Scientist: A tryptophan stands out on the strands of this site, in the company of several acidic residues. The target is a family 16 glycosyl hydrolase from Micrococcaceae, or possibly one domain of it: MRTSDRDPKYHPVLILWPNNNTSPNCAEIDYAEGTSDTSKIKFFLHYACSGSNFQTQRAQTIDTTQWHNYAVQWTPSGITGYIDGVPWFTDTDPAHQPTAGMHQTIQLDWFPDGTATKPSQMQVDWVRVYA

The starting binder is a nanobody: QVQLVESGGGLVQAGGSLRLSCAASGRTSSNNPMAWFRQAPGKEREFVAAVYRRGYIYYADSVKGRFTISRDNAKNTVFLQMNSLKPEDTAVYYCAAGLGPSYSTRARDYDYWGQGTQVTVSS

Co-folded model of the target and the binder:
């Protein structure tokens, strides 16, 4: 995935989302999410339907205008996020793990603030899923 | 299945306030998009406000600055605080929930709906 020199109001997201919205722990894996700080990419793991302890996160400084390989491994032993084959996120807490099947989504979210938004692009070359 | 139940509608004078509640039951993420729509007699359902993944919020221009959407993740409940009500706010207000991570201003993009609650604003 890469972006143009995006407007900070456009947030690219690579997500594992629960199949049929049936996850008992309201699981969401945002394994690459751009925010208003265009110098960074984030990983969010969402794991609760209620309460104040519902997610954990990591940020990494990276040039998102260059092609990078963003990946996530989800196994019985935990979740690991990768950038270009280098691990940068890990969560092995059993209470945080998704309990239902998931599928990949690709989004470019817009967060308007009343100011002009410059044209922006998100490009994905390929997606591979290994069972 | 998701079930949605609205409450808090009623009759109020112009300039008054109401607080709508939407209780969700069933399996939803606290990040699922939840929205309020309204329908006046003889009109299409129109978007009012949404809260979606990670607490992001969007308002229709007609209600911005007067209405506030919020979500209580602990109770699986979405609220719409409506202030400075006008006669043109008179409608049936509907709560809606989506299955995907994205919000929408289009009613057809939402998978679950409540029964609606009537809001009537008298002049």
């Amino acid at each position: 995935m890469r972006t143009s020199d995006r407007d900070p109001k456009y947030h690219p997201v690579l997500i594992l989302w629960p199949n049929n919205n049936t996850s008992p722990n309201c699981a969401e894996i945002d394994y690459a999410e751009g925010t208003s700080d265009t110098s960074k990419i984030k990983f969010f793991l969402h794991y609760a339907c209620s309460g104040s302890n519902f997610q954990t996160q990591r940020a990494q400084t990276i040039d998102t205008t260059q092609w990078h390989n963003y990946a996530v491994q989800w196994t019985p032993s935990g979740i690991t996020g990768y950038i270009d084959g280098v691990p940068w996120f890990t969560d092995t807490d059993p209470a945080h793990q998704p309990t239902a099947g998931m599928h990949q989504t690709i989004q470019l979210d817009w967060f308007p603030d009343g100011t002009a938004t410059k044209p922006s692009q998100m490009q994905v070359d390929w997606v591979r899923v290994y069972a | 299945q998701v079930q949605l139940v609205e409450s808090g509608g009623g009759l109020v004078q112009a300039g008054g306030s109401l607080r709508l509640s939407c209780a969700a039951s069933g399996r939803t993420s606290s990040n699922n998009p939840m929205a309020w729509f309204r329908q006046a007699p003889g009109k299409e359902r129109e978007f009012v406000a949404a809260v979606y993944r990670r607490g992001y919020i969007y308002y229709a221009d007609s209600v911005k600055g007067r209405f506030t959407i919020s979500r209580d993740n602990a109770k699986n409940t979405v609220f719409l605080q409506m202030n400075s009500l006008k006669p043109e706010d008179t409608a049936v207000y509907y709560c809606a929930a989506g299955l995907g991570p994205s919000y929408s201003t289009r009613a057809r993009d939402y998978d679950y709906w409540g029964q609606g609650t009537q809001v009537t604003v008298s002049s």

Colleague: That tryptophan is the target's W17. Numbering runs sequentially along each chain, without an antibody scheme. However believable they look, all the structures and binding effects here are computed, not measured.

Scientist: Take binder mutations Y56→P and G100→V. Y56, in CDR2, lies against target F111, while G100, in CDR3, only grazes target W17. What happens?

Colleague: Predicted affinity falls sharply, and the variant has no reliable pose. Proline removes an aromatic ring and restricts the backbone, while valine adds bulk where there may be no room. Either could be responsible.

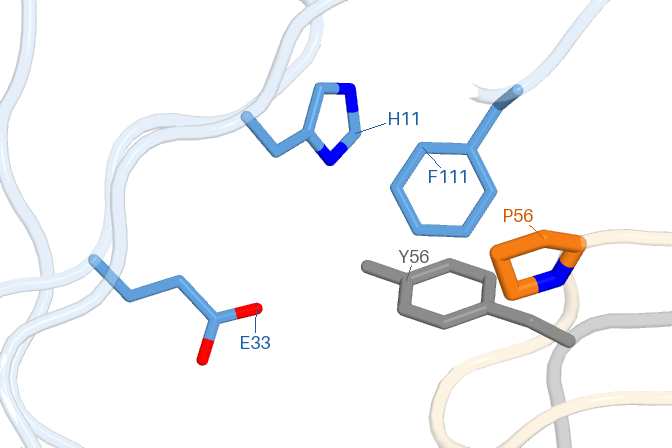
Y56→P near target H11, E33 and F111, with the old side chain gray, the new one orange and target residues blue. Only one of the repeated predictions is pictured each time, with dashes for its possible hydrogen bonds; the text goes by what most predictions agree on, which may be fewer bonds.

Scientist: What about R53→Y with Y103→F? In CDR2, R53 touches target V13 and forms salt bridges with E33 and D109. In CDR3, Y103 just brushes target W110.

Colleague: Predicted affinity is far lower, with no trustworthy placement. Tyrosine cannot replace a positive charge among carboxylates, so I suspect position 53, though the mutations aren't separated.

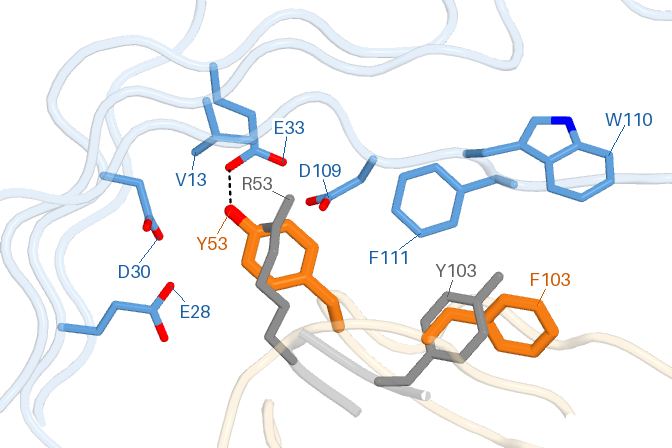
R53→Y and Y103→F with target V13, E33, D109 and W110.

Scientist: And L99→Q with P101→W, both in CDR3? L99 meets target N21 and makes a backbone hydrogen bond with W17. P101 nestles against target I15, W17 and Q107.

Colleague: Predicted affinity falls a long way, and the pose is uncertain. Tryptophan may be too large for the space proline fills, although glutamine could contribute.

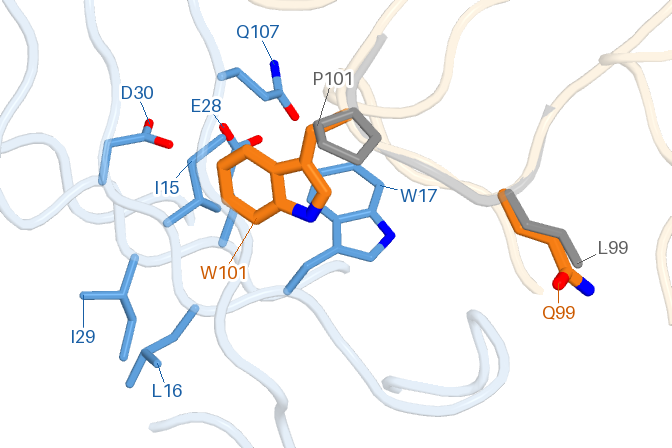
L99→Q and P101→W with target I15, W17 and Q107.

Scientist: S30, in CDR1, hydrogen bonds to target H46. How does S30→Y fare?

Colleague: Predicted affinity is about the same. Tyrosine rests against target C49, S50, G51 and F54, and hydrogen bonds to the backbone of S50 and G51. Those gains may merely offset the lost bond to H46. The starting design remains the baseline.

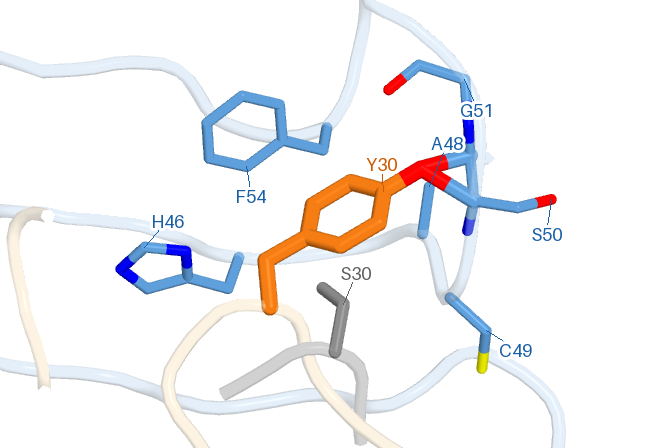
S30→Y with target H46, C49, S50, G51 and F54.

Scientist: Consider S29→A with S102→G. In CDR1, S29 sits against target C26; in CDR3, S102 hydrogen bonds to target Q107.

Colleague: There is little change in predicted affinity, so neither is kept. Alanine only skims C26, but glycine bonds to Q107 through its backbone, which may make up for the missing hydroxyl.

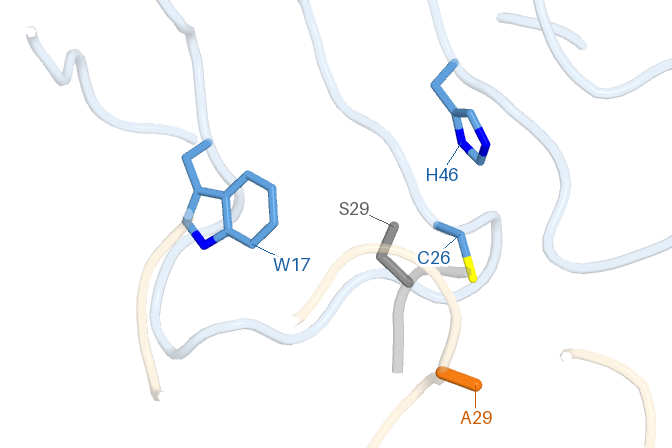
S29→A with target W17, C26 and H46.

Scientist: What comes of T28→I with Y103→Q? T28, in CDR1, lightly touches target N21, C26 and C49, and Y103 has its faint contact with W110.

Colleague: Predicted affinity rises, and this variant becomes the baseline. I28 only grazes target T22, whereas Q103 settles against D109 and F111. Binder N31 loses its packing against H46. A flexible, polar glutamine may fit this edge better than a rigid ring, but the credit belongs to the pair.

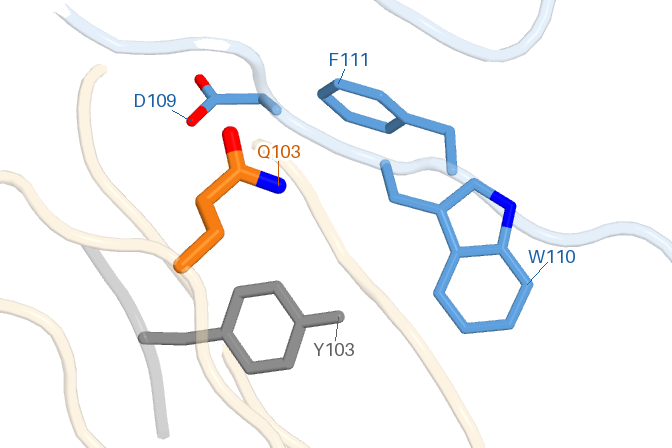
Y103→Q with target D109, W110 and F111.

Scientist: Now N32→M and Y56→H. N32, in CDR1, hydrogen bonds to the backbone of target N21. In this baseline, Y56 bonds to target E33 as well as touching F111.

Colleague: Predicted affinity is higher, and both carry forward. M32 lies against W17 and N21. H56 contacts target F111 and P112 and hydrogen bonds to the W110 backbone. Neighbors adjust too: binder R27 gains target S23 and P24, while L99 loses its backbone bond to W17. Methionine covering the tryptophan and a smaller ring fitting beside F111 are both plausible explanations.

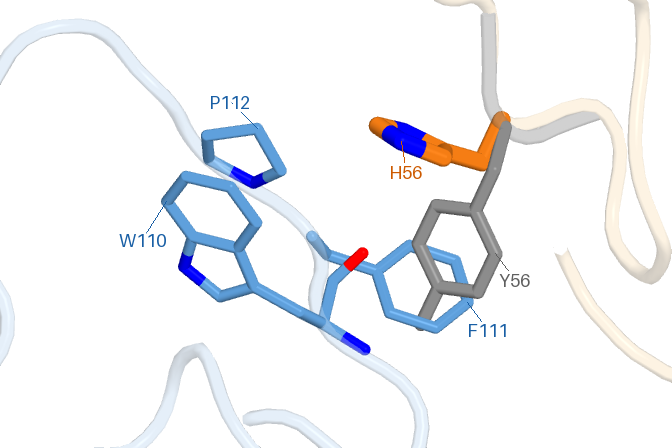
Y56→H with target W110, F111 and P112.

Scientist: By now binder S30 makes only a glancing contact with target C49. What does S30→P do?

Colleague: On this mutation alone, predicted affinity rises, so proline joins the baseline. It fits against C49, while binder R27 loses S23. Tyrosine also reached C49, in an earlier baseline, without benefit, so proline's stiffening of CDR1 may matter more than the contact itself.

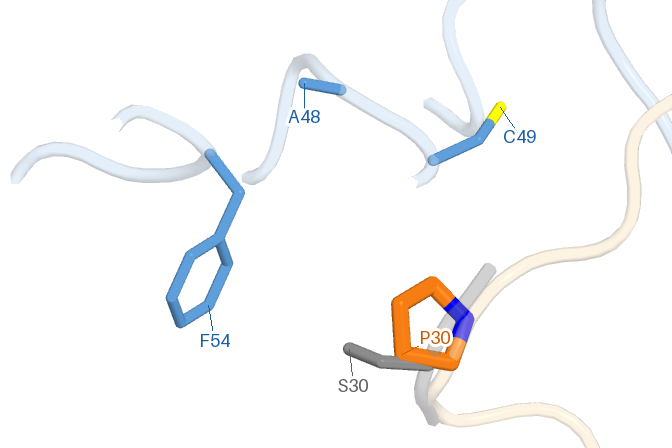
S30→P with target A48, C49 and F54.

Scientist: How about S29→I with R54→L? S29 still meets target C26. R54, in CDR2, forms salt bridges with target D30 and E33, hydrogen bonds to H46 and Q55, and leans on F44 and F111.

Colleague: Predicted affinity falls steeply, and no dependable pose emerges. Leucine could pack against aromatic rings but supplies neither charge nor side-chain hydrogen bonds. Isoleucine might also crowd C26.

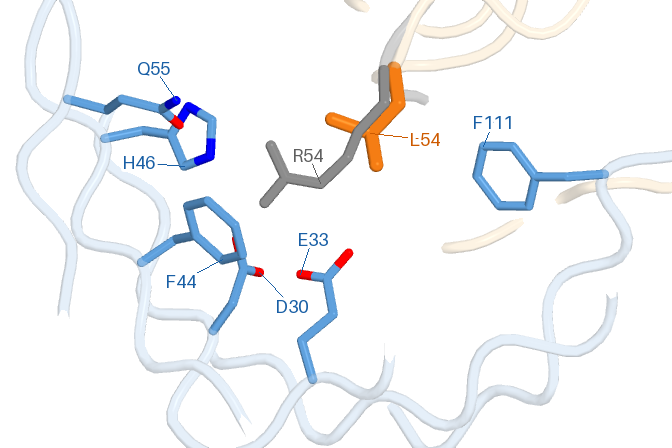
R54→L with target D30, E33, F44, H46, Q55 and F111.

Scientist: Suppose CDR3 takes P101→I and Q103→I. Here P101 contacts target I15, W17 and T105, with a backbone bond to Q107. Q103 touches target D109 and W110, bonding to the latter's backbone.

Colleague: That variant's predicted affinity is much lower, and its placement is unresolved. Isoleucine lacks both proline's backbone constraint and glutamine's amide, so loop shape, polar contact or both may suffer.

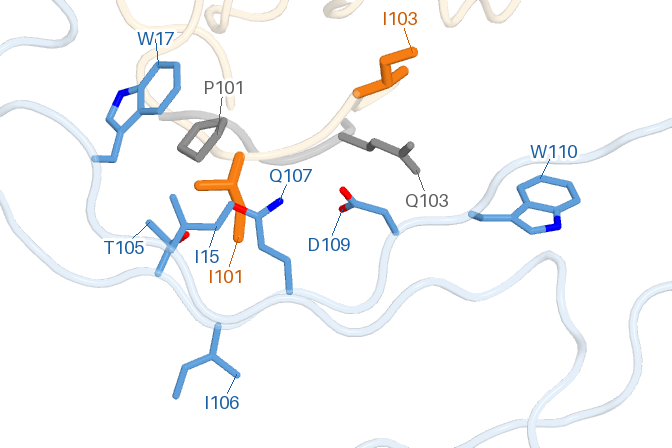
P101→I and Q103→I with target I15, W17, Q107, D109 and W110.

Scientist: What if P101→I comes with R53→Q instead? P101 has those same contacts, while R53 now rests on target I15 and forms salt bridges with E28, D30, E33 and D109.

Colleague: Predicted affinity falls heavily, without a credible pose. Glutamine can hydrogen bond but cannot balance that cluster's negative charge. Since P101→I appears in both of these variants, though, I can't assign the loss to R53→Q.

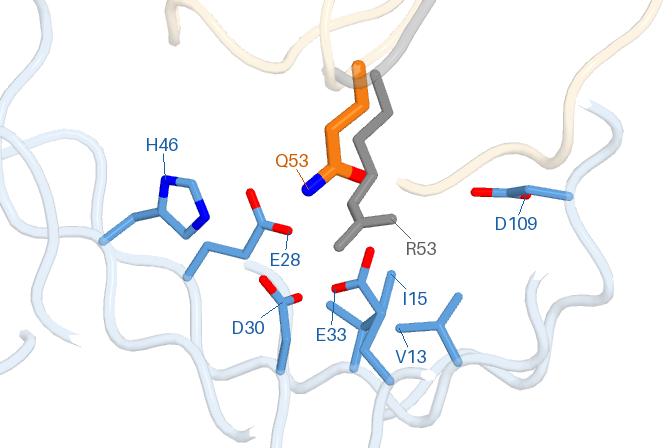
R53→Q with target I15, E28, D30, E33 and D109.

Scientist: And R54→I with S102→N? R54 has its network around target D30 and E33, and S102 its hydrogen bond to Q107.

Colleague: The result is far lower predicted affinity and no settled pose. Isoleucine would leave those acids without this positive partner, and asparagine may be too bulky where serine and glycine fit.

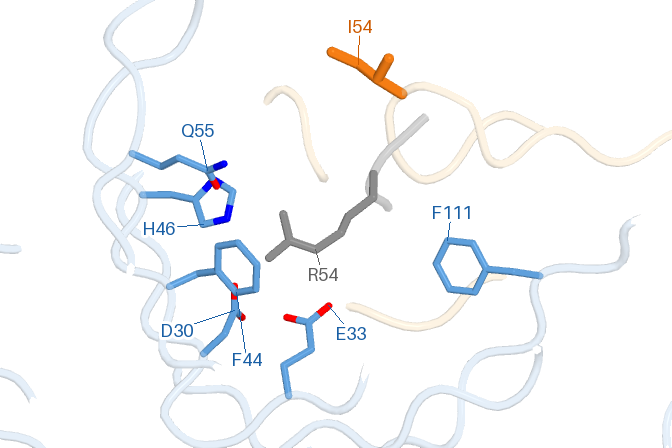
R54→I with target D30, E33, F44, H46 and Q55.

Scientist: Where do S29→E and G100→R lead? S29 is against target C26, and G100 now makes a backbone hydrogen bond with target N21.

Colleague: Predicted affinity falls drastically, and the binder cannot be placed with confidence. Both mutations put long, charged side chains at small positions. Crowding would also fit the earlier results with isoleucine at 29 and valine at 100, but none of these is tested alone.

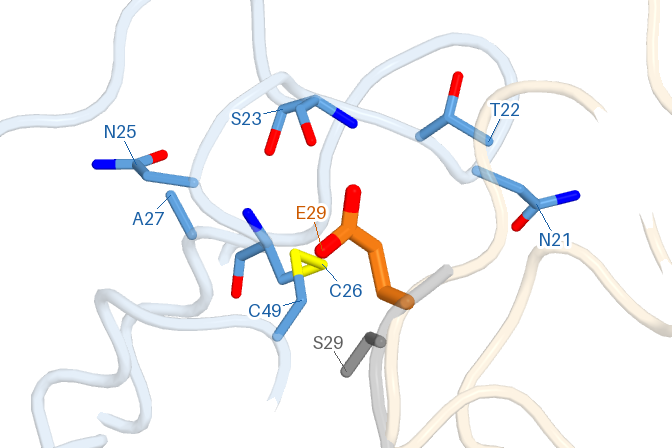
S29→E with target N21, S23, C26 and C49.

Scientist: What about R54→T by itself? That arginine reaches target D30, E33, F44, H46, Q55 and F111.

Colleague: Predicted affinity is far lower. Threonine scarcely reaches E33 and F111, and binder S102 loses its bond to Q107. This isolates position 54: arginine's length and charge appear essential, which fits the leucine and isoleucine variants too.

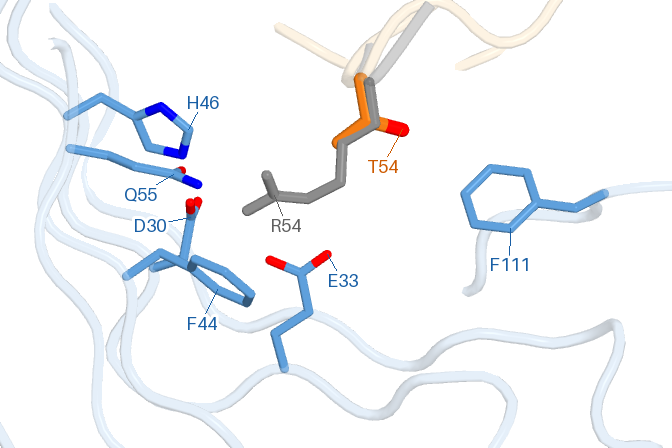
R54→T with target D30, E33, F44, H46, Q55 and F111.

Scientist: Take L99→H with Q103→Y, which restores the original tyrosine. L99 now only brushes target N21, while Q103 contacts D109 and bonds to the W110 backbone.

Colleague: Predicted affinity falls by a wide margin. H99 is just as loosely engaged with N21, and Y103 merely grazes W110. Binder Y52 gains contacts with W110 and F111, but N31 loses W17, R53 loses I15, and P101 loses its bond to Q107. Tyrosine may displace the loop, though histidine could share the blame.

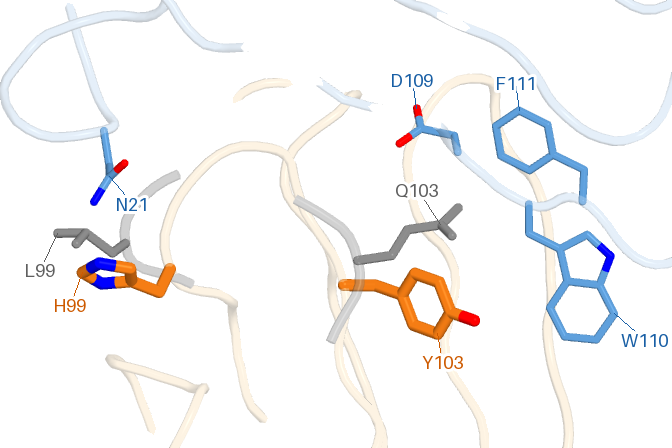
L99→H and Q103→Y with target N21, D109, W110 and F111.

Scientist: How do N31→M and Y112→E compare with the baseline? N31, in CDR1, touches target W17 and hydrogen bonds to E28. Binder Y112, in CDR3, rests on target N21.

Colleague: Predicted affinity is lower. M31 contacts target W17, P18 and C26 but gives up the E28 bond, and E112 has no lasting contact. Despite some gains elsewhere, binder S29, P30 and M32 lose their packing on C26, C49 and W17, respectively. Methionine may unsettle CDR1, and extra negative charge may suit this acidic site poorly.

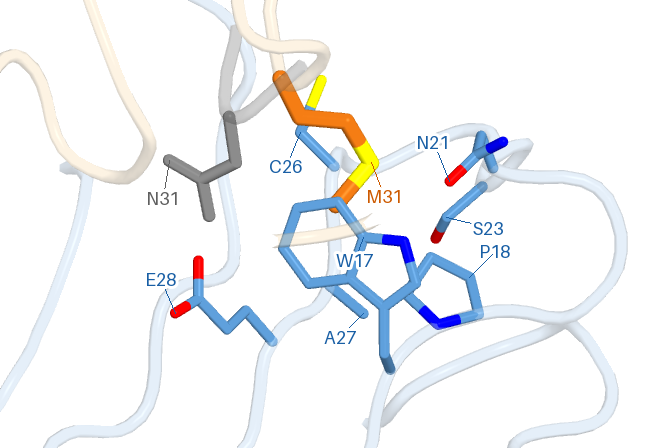
N31→M with target W17, P18, C26 and E28.

Scientist: And R27→K with Y112→K? R27, in CDR1, lies against target P24 and C49, and Y112 against N21.

Colleague: Predicted affinity rises, and both are kept. K27 retains only C49, K112 has no persistent contact, and binder G100 loses its bond to N21. The contacts don't explain the gain, though added positive charge might help.

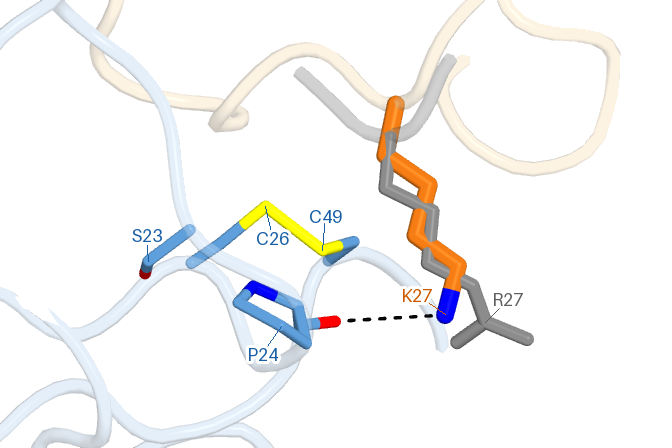
R27→K with target S23, P24, C26 and C49.

Scientist: Which design is best overall?

Colleague: That one, carrying R27→K, T28→I, S30→P, N32→M, Y56→H, Y103→Q and Y112→K. Its modelled interface is confident, and its predicted affinity is far higher than at the start. Its sequence is: QVQLVESGGGLVQAGGSLRLSCAASGKISPNMPMAWFRQAPGKEREFVAAVYRRGHIYYADSVKGRFTISRDNAKNTVFLQMNSLKPEDTAVYYCAAGLGPSQSTRARDYDKWGQGTQVTVSS

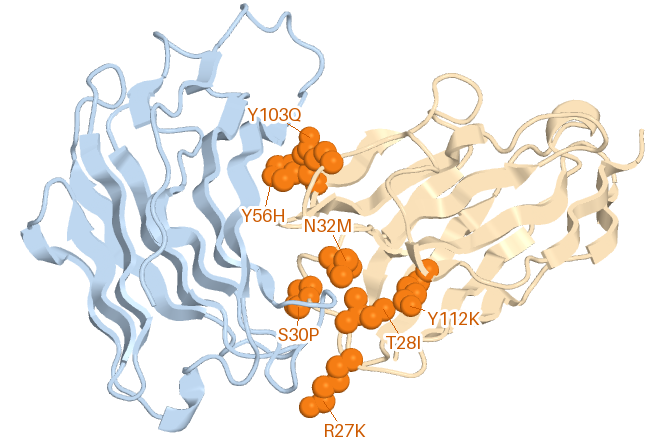
The final complex, with the target pale blue, the binder pale orange and side chains that differ from the start as orange spheres.

Scientist: So what does this target want from a binder?

Colleague: The predictions favor long, positive side chains facing the target's E28, D30, E33 and D109. Binder R54 has the clearest support, with R53 beside it. They also favor compact P101 against target I15 and W17, small residues at binder positions 29, 100 and 102, and proline at 30 against target C49. Around these, the favored design uses M32 to cover W17, H56 to meet F111, and polar N31 and Q103 to bond with E28 and the W110 backbone.

The predictions argue against removing those arginines, enlarging the small positions, or trading the polar amides for hydrophobic bulk. Most of that evidence comes from paired mutations, so it is firmest for keeping R54 and placing proline at 30.